Side-chain requirements of a minibinder for ribosomal protein bS6

A binder that lies against a β-sheet must cover nonpolar side chains while accommodating the charges and backbone groups around them. The site on small ribosomal subunit protein bS6 from the Microgenomates group poses this problem, with aliphatic and aromatic residues set among glutamate, lysine and arginine. Everything said here about binding is drawn from computed structures, and neither the contacts nor the outcomes are measured.

The target sequence is: MNKYELTVILPGKATAAKKKTSQEKLGKIIETLKGKVVKVDDWGEVELSHKIAKNSSGMFLHFNLELESQSTQTLNQKLKMEGDIIRYLIVRKELSASA

The starting minibinder, of 94 residues, is: NKPLEKKHVRAGMKLLRAYLIGSEEEYADLLDDMAKFFTQLKTVKELDKVVDSVNKGYLLFLKARGLSGEDYDYFEFIMLAMFFRKIYNEEFNN

Backbone model:
């Protein structure tokens, strides 16, 4: 198990219910990969002065995860299939291993 | 208003590159341009303005580097900039 961080950008102005559904769906994906969601943080809504890809804002969610390293490719594939995700980024949280 | 030290910007960008999962090559040019842009900033408050006012920060980044919106994806810049600020604050400005 390695520690990872996942940032996900959803369409802005999402309702609390939509946000919760998205978090639950992402949590199930992680559980399917036998990973663990350690923490979820709402980084807030970022408003754009002009639309990019027809979005006027984006909502950022940040996940602290534990996953097997071989599961990260599958996680990428599953996240690419999610229609609600504008962008995502997976980062390995390990200061001493490769810096 | 704390100074944004160039040595810490370079170290923070090195950590960000090391943390990317299979995507460092994909973002290498963007990260290089971001590193050059961030080293031009003088204070932590200026970095905060870039990240908090993301539209202005992105346009300022493009202008400072002589780039256009076709060179880099706006959302990729935002995600990497937010991660950089998080790393910088955790390592050097905590």
């Amino acid at each position: 198990m390695n520690k990872y961080e996942l940032t996900v950008i959803l369409p802005g102005k999402a309702t609390a219910a939509k946000k919760k559904t998205s978090q639950e769906k992402l949590g199930k994906i992680i559980e399917t990969l036998k990973g663990k969601v350690v923490k979820v943080d709402d980084w807030g809504e970022v408003e754009l002065s002009h639309k990019i890809a027809k979005n006027s804002s984006g909502m950022f969610l940040h996940f602290n995860l534990e996953l097997e390293s071989q599961s990260t490719q599958t996680l990428n594939q599953k996240l690419k299939m999610e229609g609600d995700i504008i962008r995502y980024l997976i980062v390995r949280k390990e200061l001493s291993a490769s810096a | 208003n704390k100074p944004l030290e160039k040595k810490h910007v370079r170290a923070g960008m090195k950590l960000l590159r090391a943390y990317l999962i299979g995507s460092e090559e994909e973002y290498a040019d963007l990260l290089d341009d971001m590193a050059k842009f961030f080293t031009q900033l003088k204070t932590v408050k200026e970095l905060d303005k870039v990240v908090d006012s993301v539209n202005k920060g992105y346009l300022l980044f493009l202008k400072a580097r002589g780039l256009s919106g076709e060179d880099y994806d706006y959302f990729e810049f935002i995600m990497l900039a937010m991660f950089f600020r998080k790393i910088y604050n955790e390592e050097f400005n905590n």

In the starting model, binder helix 5 lies across the target's strands, helix 4 meets target residues V46 to S49, and binder Y19 and I21 form backbone hydrogen bonds with target R92 and I90. Each candidate carries one mutation in the binder and is compared with the parent, the best design up to that point.

K14Y, in helix 1, gives a poorer predicted binder. The lysine has no stable contact with the target, and the candidate cannot be placed reliably, so contacts do not explain the loss.

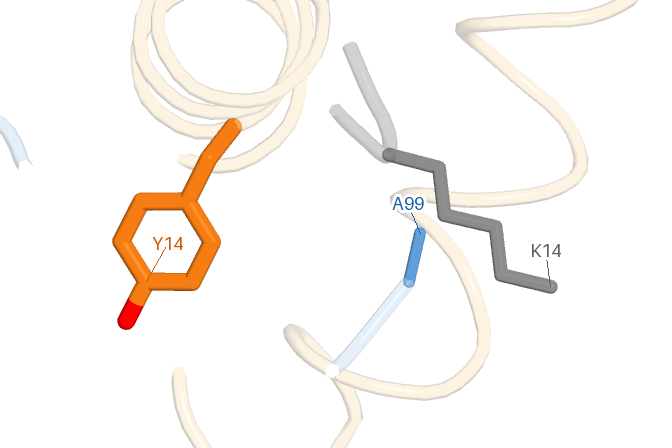
K14Y is overlaid on the parent's pose near target A99, with the old side chain gray, the new one orange and the target blue. Here and below, any dashes link polar atoms that lie close in one sampled model; the text counts only contacts that most of the models share.

The M82D candidate is also a poorer predicted binder. In helix 5, M82 rests against target W43 and F60, whereas the aspartate variant has no dependable pose. Burying a carboxylate against these aromatic rings is probably costly.

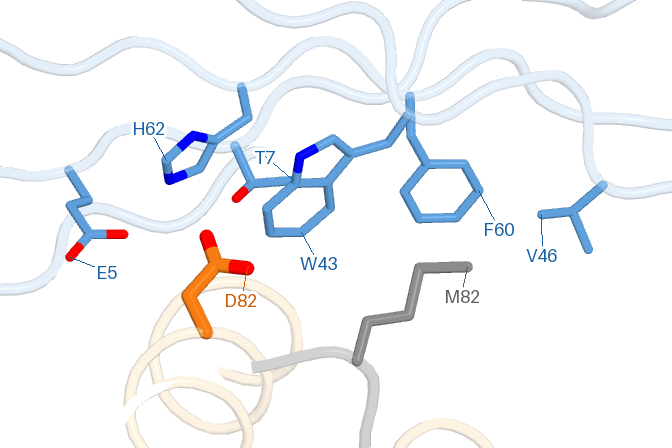
M82D is overlaid on the parent's pose beside target W43, F60 and H62.

With K86Y, a turn further along, the design is a poorer predicted binder. K86 forms a salt bridge with target E5, though it also lies near the like charge of target K93. The tyrosine's placement is uncertain, but losing the ion pair may outweigh any relief from repulsion.

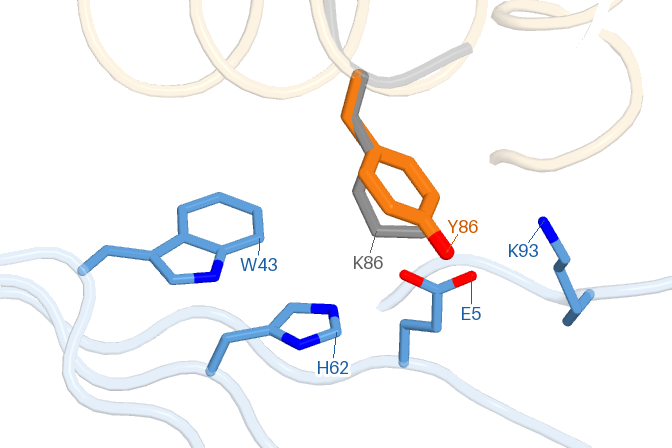
K86Y is shown in the parent's pose with target E5, W43, H62 and K93.

M79Y yields a poorer predicted binder. This helix 5 methionine fits among target T7, I9, R87, Y88 and L89. No reliable arrangement emerges for tyrosine, whose rigid ring may not follow the surface as a flexible chain can.

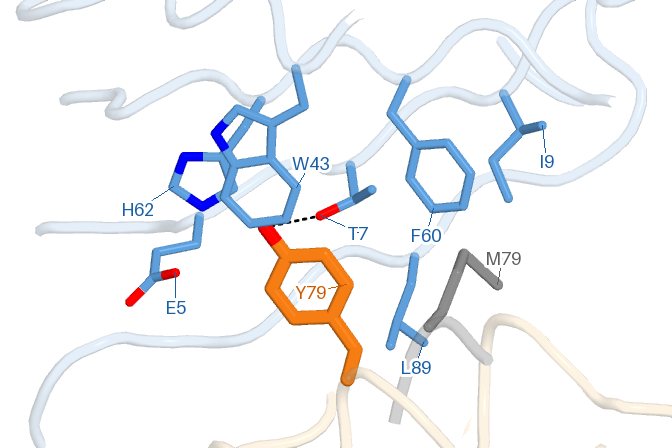
M79Y is shown with target T7, I9, F60 and L89.

In the loop after helix 1, I21K makes a poorer predicted binder. I21 touches target Y4, T72 and I90 to R92, and its backbone pairs with that of I90. The lysine variant's pose is unresolved; a charged chain plausibly supports this pairing less well than a compact nonpolar one.

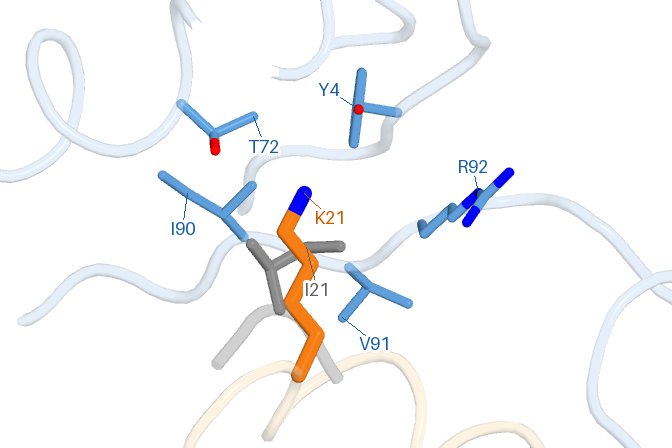
I21K is overlaid on the parent's pose among target Y4, T72 and I90 to R92.

The I78N candidate is a poorer predicted binder. From helix 5, I78 leans on target F60, and with asparagine the complex becomes uncertain. A polar amide is likely an inferior partner for the phenyl ring.

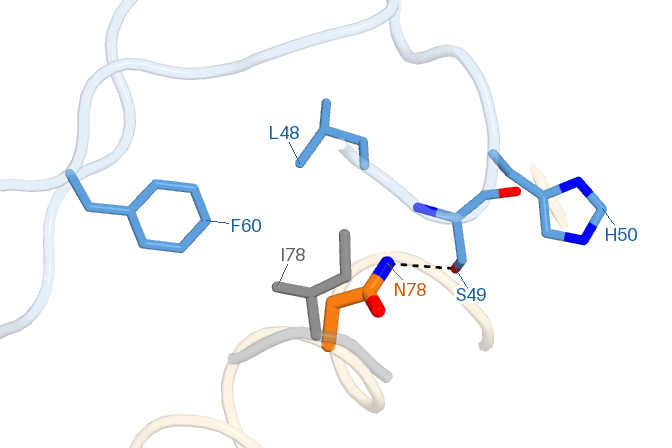
I78N is shown with target L48, S49, H50 and F60.

K14I produces a poorer predicted binder. As with tyrosine, there is no persistent contact to lose and no trustworthy new pose. Lysine may serve the binder's own helix, but the interface offers no explanation.

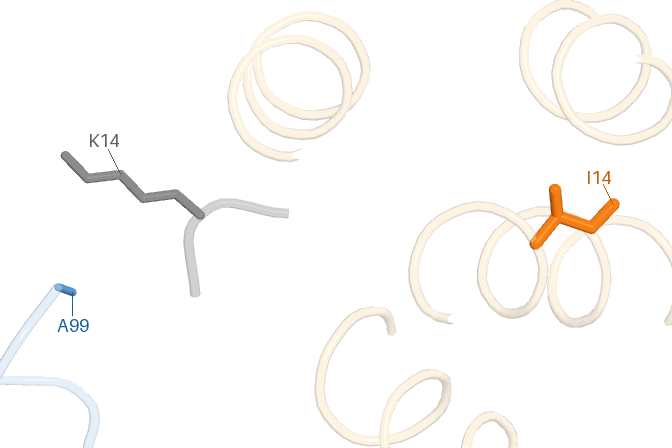
K14I is overlaid on the parent's pose near target A99.

I78E likewise gives a poorer predicted binder. The contact with target F60 gives way to an ill-defined complex. Together with the asparagine result, this suggests that the position needs nonpolar surface.

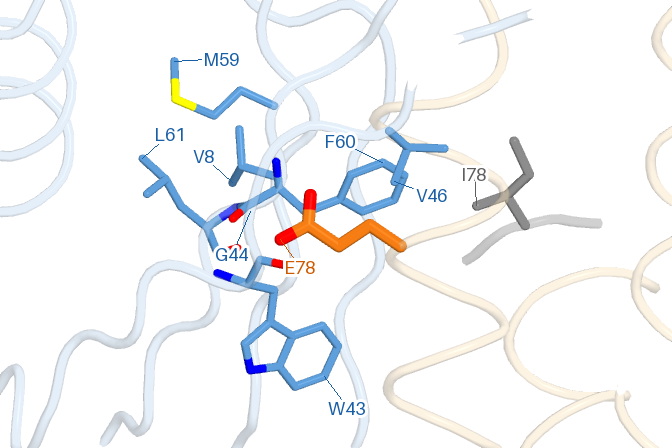
I78E is shown in the parent's pose with target W43, V46 and F60.

L20M makes a better predicted binder and becomes the parent. Both side chains reach target L89 from the loop after helix 1, while binder Y19 loses contact with target V91 and binder M79 with target I9. Methionine may adapt more easily to L89, although the contacts do not account for the gain.

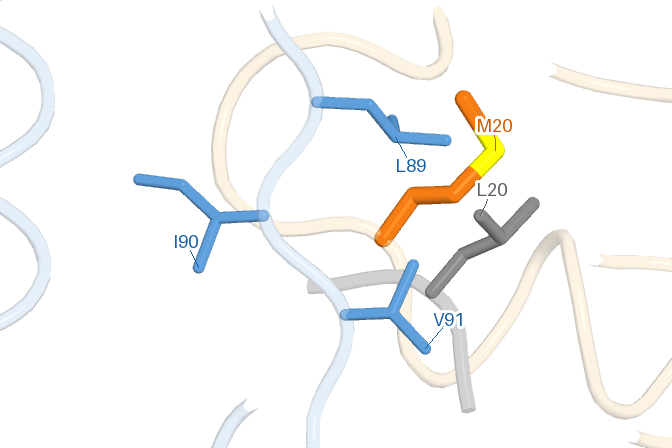
L20M is shown with target L89, I90 and V91.

Against this parent, M79V is a far poorer predicted binder. Methionine spans target R87, Y88 and L89, and the valine variant cannot be positioned with confidence. Valine is also nonpolar, so reach and shape probably matter, as may the lower helix propensity of a β-branched residue.

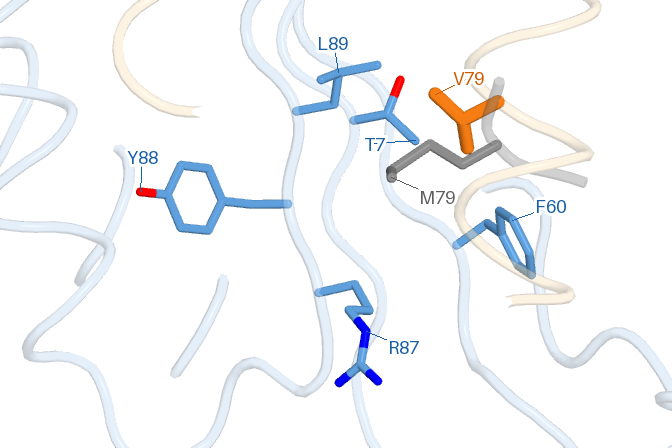
M79V is shown with target T7, F60 and R87 to L89.

F75N, in helix 5, also results in a far poorer predicted binder. The ring covers target I9, G58, I86 and R87, whereas asparagine leaves the binding mode undetermined. A small amide presumably cannot replace so broad a hydrophobic face.

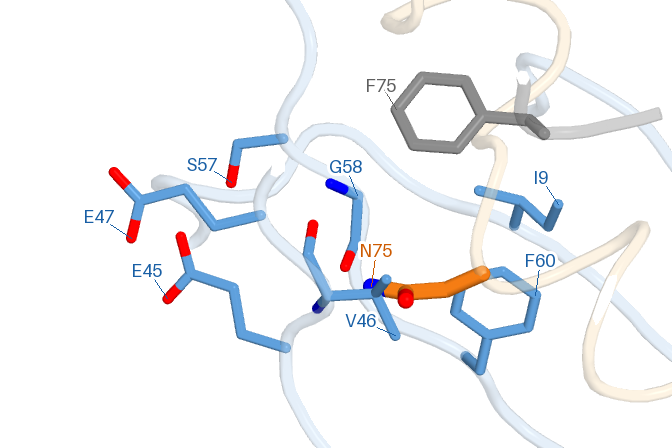
F75N is overlaid on the parent's pose near target I9, S57, G58 and F60.

The I21W candidate is a poorer predicted binder. In the parent, I21 lies against target I90 and shares a backbone hydrogen bond with it. Tryptophan gives no credible pose, suggesting that hydrophobicity is insufficient when the side chain is bulky.

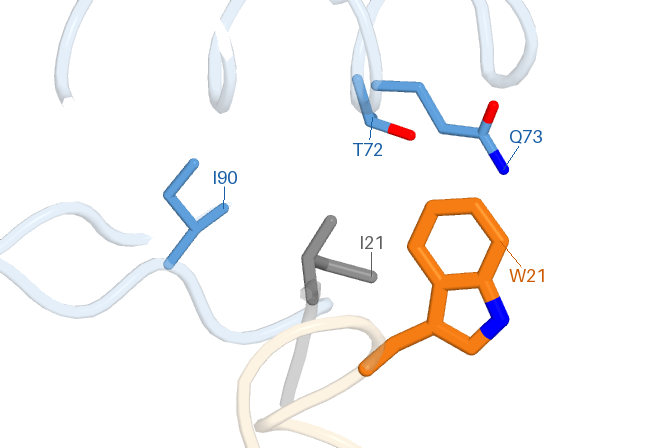
I21W is shown in the parent's pose with target T72, Q73 and I90.

F83V gives a far better predicted binder and is carried forward with L20M. From helix 5, phenylalanine contacts target E5, T7, H62, L89 and V91; valine keeps only L89. Elsewhere, binder Y74 gains a hydrogen bond to target S56, binder M79 regains target I9, and binder K86 reaches target W43. The smaller residue may let the whole helix settle against the sheet, which would make its own lost contacts a worthwhile trade.

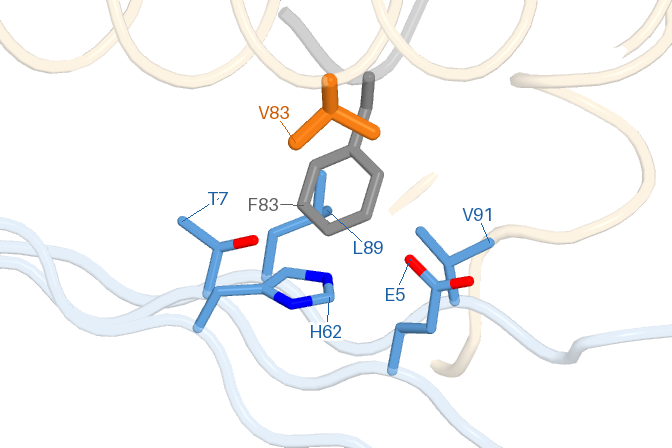
F83V is shown with target E5, T7, H62, L89 and V91.

With I21R, the design is a far poorer predicted binder. Here I21 nestles against target Y4, T72, I90 and V91, and its backbone bonds to target N76 and I90. The arginine variant has no settled placement. Like lysine and tryptophan, arginine may be too long for this niche, and it also brings a charge.

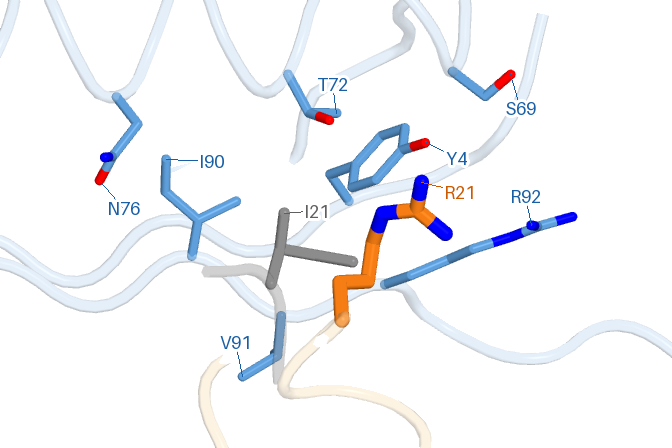
I21R is shown with target Y4, T72, N76, I90 and V91.

Y74P yields a better predicted binder and joins the parent. Tyrosine touches target L48, I52, A53 and S56, with a hydrogen bond to S56, while proline retains just L48 and I52. Binder F75 now extends to target L48 and S56, and binder Y27 to target L89. Proline is often favorable at the start of a helix, as here in helix 5, and it may also free room for the neighboring ring.

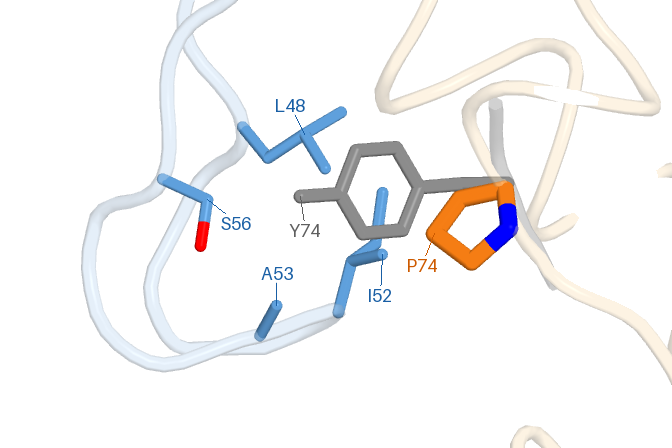
Y74P is shown with target L48, I52, A53 and S56.

Y19R is a comparable predicted binder, and the parent keeps its tyrosine. Either helix 1 residue contacts target V91 and R92 and pairs with the R92 backbone, an interaction that appears to depend little on the side chain. An added contact between binder F75 and target V46 brings no evident benefit.

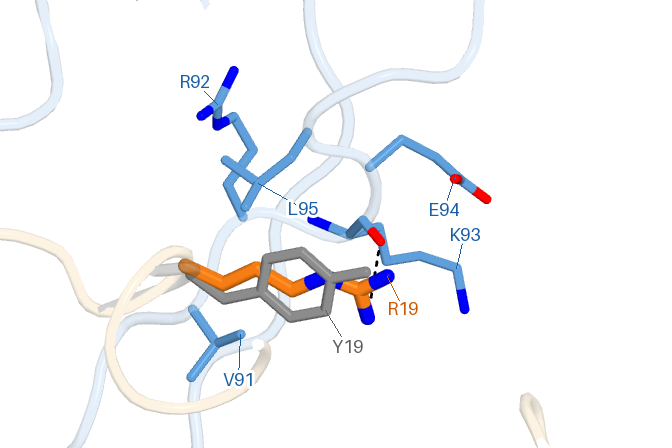
Y19R is shown with target V91 to L95.

The F75T candidate is a poorer predicted binder. Phenylalanine now spreads over target I9, L48, S56 to G58, F60 and I86, of which threonine reaches only I9. As with asparagine, a small polar residue seems to leave this patch underfilled.

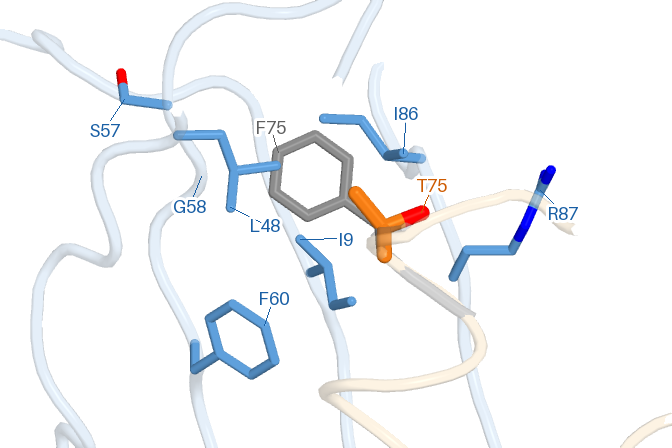
F75T is shown with target I9, L48, G58, F60 and I86.

M79T makes a far poorer predicted binder. Methionine lies on target I9 and R87 to L89, and no reliable complex is found with threonine. Its resemblance to valine in shape supports the inference that short, branched residues suit this position badly.

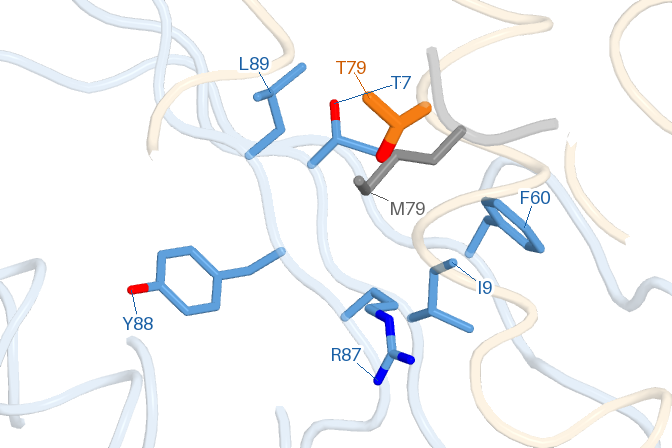
M79T is overlaid on the parent's pose beside target I9 and R87 to L89.

V83M gives a poorer predicted binder. Methionine adds target E5 and V91 to valine's contact with target L89, but binder Y27 loses its hold on L89. As with phenylalanine, extra bulk here may disturb packing elsewhere.

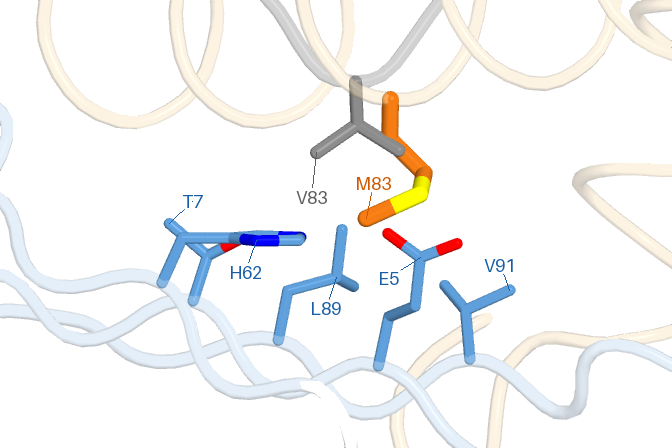
V83M is shown with target E5, T7, H62, L89 and V91.

The best design in the series is L20M/Y74P/F83V, a far better predicted binder than the start, with a confidently modelled interface. Its sequence is: NKPLEKKHVRAGMKLLRAYMIGSEEEYADLLDDMAKFFTQLKTVKELDKVVDSVNKGYLLFLKARGLSGEDYDPFEFIMLAMVFRKIYNEEFNN

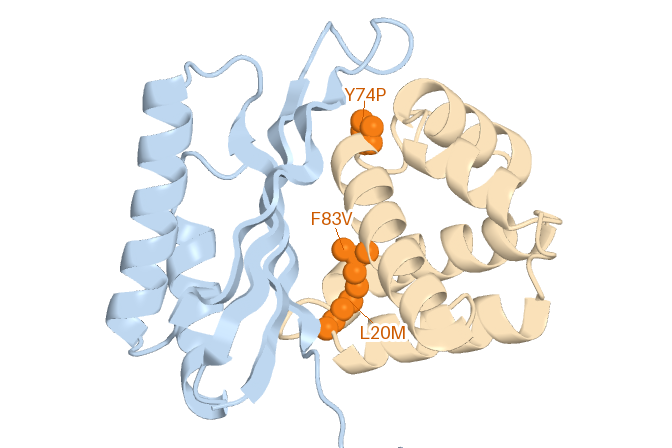
The final complex is shown with the target pale blue, the binder pale orange and the L20M/Y74P/F83V side chains as orange spheres.

For this target, the predictions favor a nonpolar face on binder helix 5 with side chains of carefully matched size. They favor an aromatic F75 over target I9 and F60, a long, flexible M79 along target R87 to L89, and hydrophobic I78 and M82 against the patch formed by target F60 and W43. Smaller residues are preferred at two binder positions, proline at 74 and valine at 83. In the loop after helix 1, methionine is preferred at 20 and a compact isoleucine at 21, whose backbone pairs with the target strand; position 19 maintains its own pairing with either tyrosine or arginine.

Around this core, the final model has salt bridges from binder D73 and E76 to target R87, binder K86 to target E5, and binder E90 to target K93, although of these only K86 is probed by mutation. The predictions argue against polar replacements at binder positions 75, 78 and 82, charge or bulk at 21, tyrosine or short branched residues at 79, and large side chains at 83. They also favor keeping K86 and, for reasons the interface does not reveal, K14.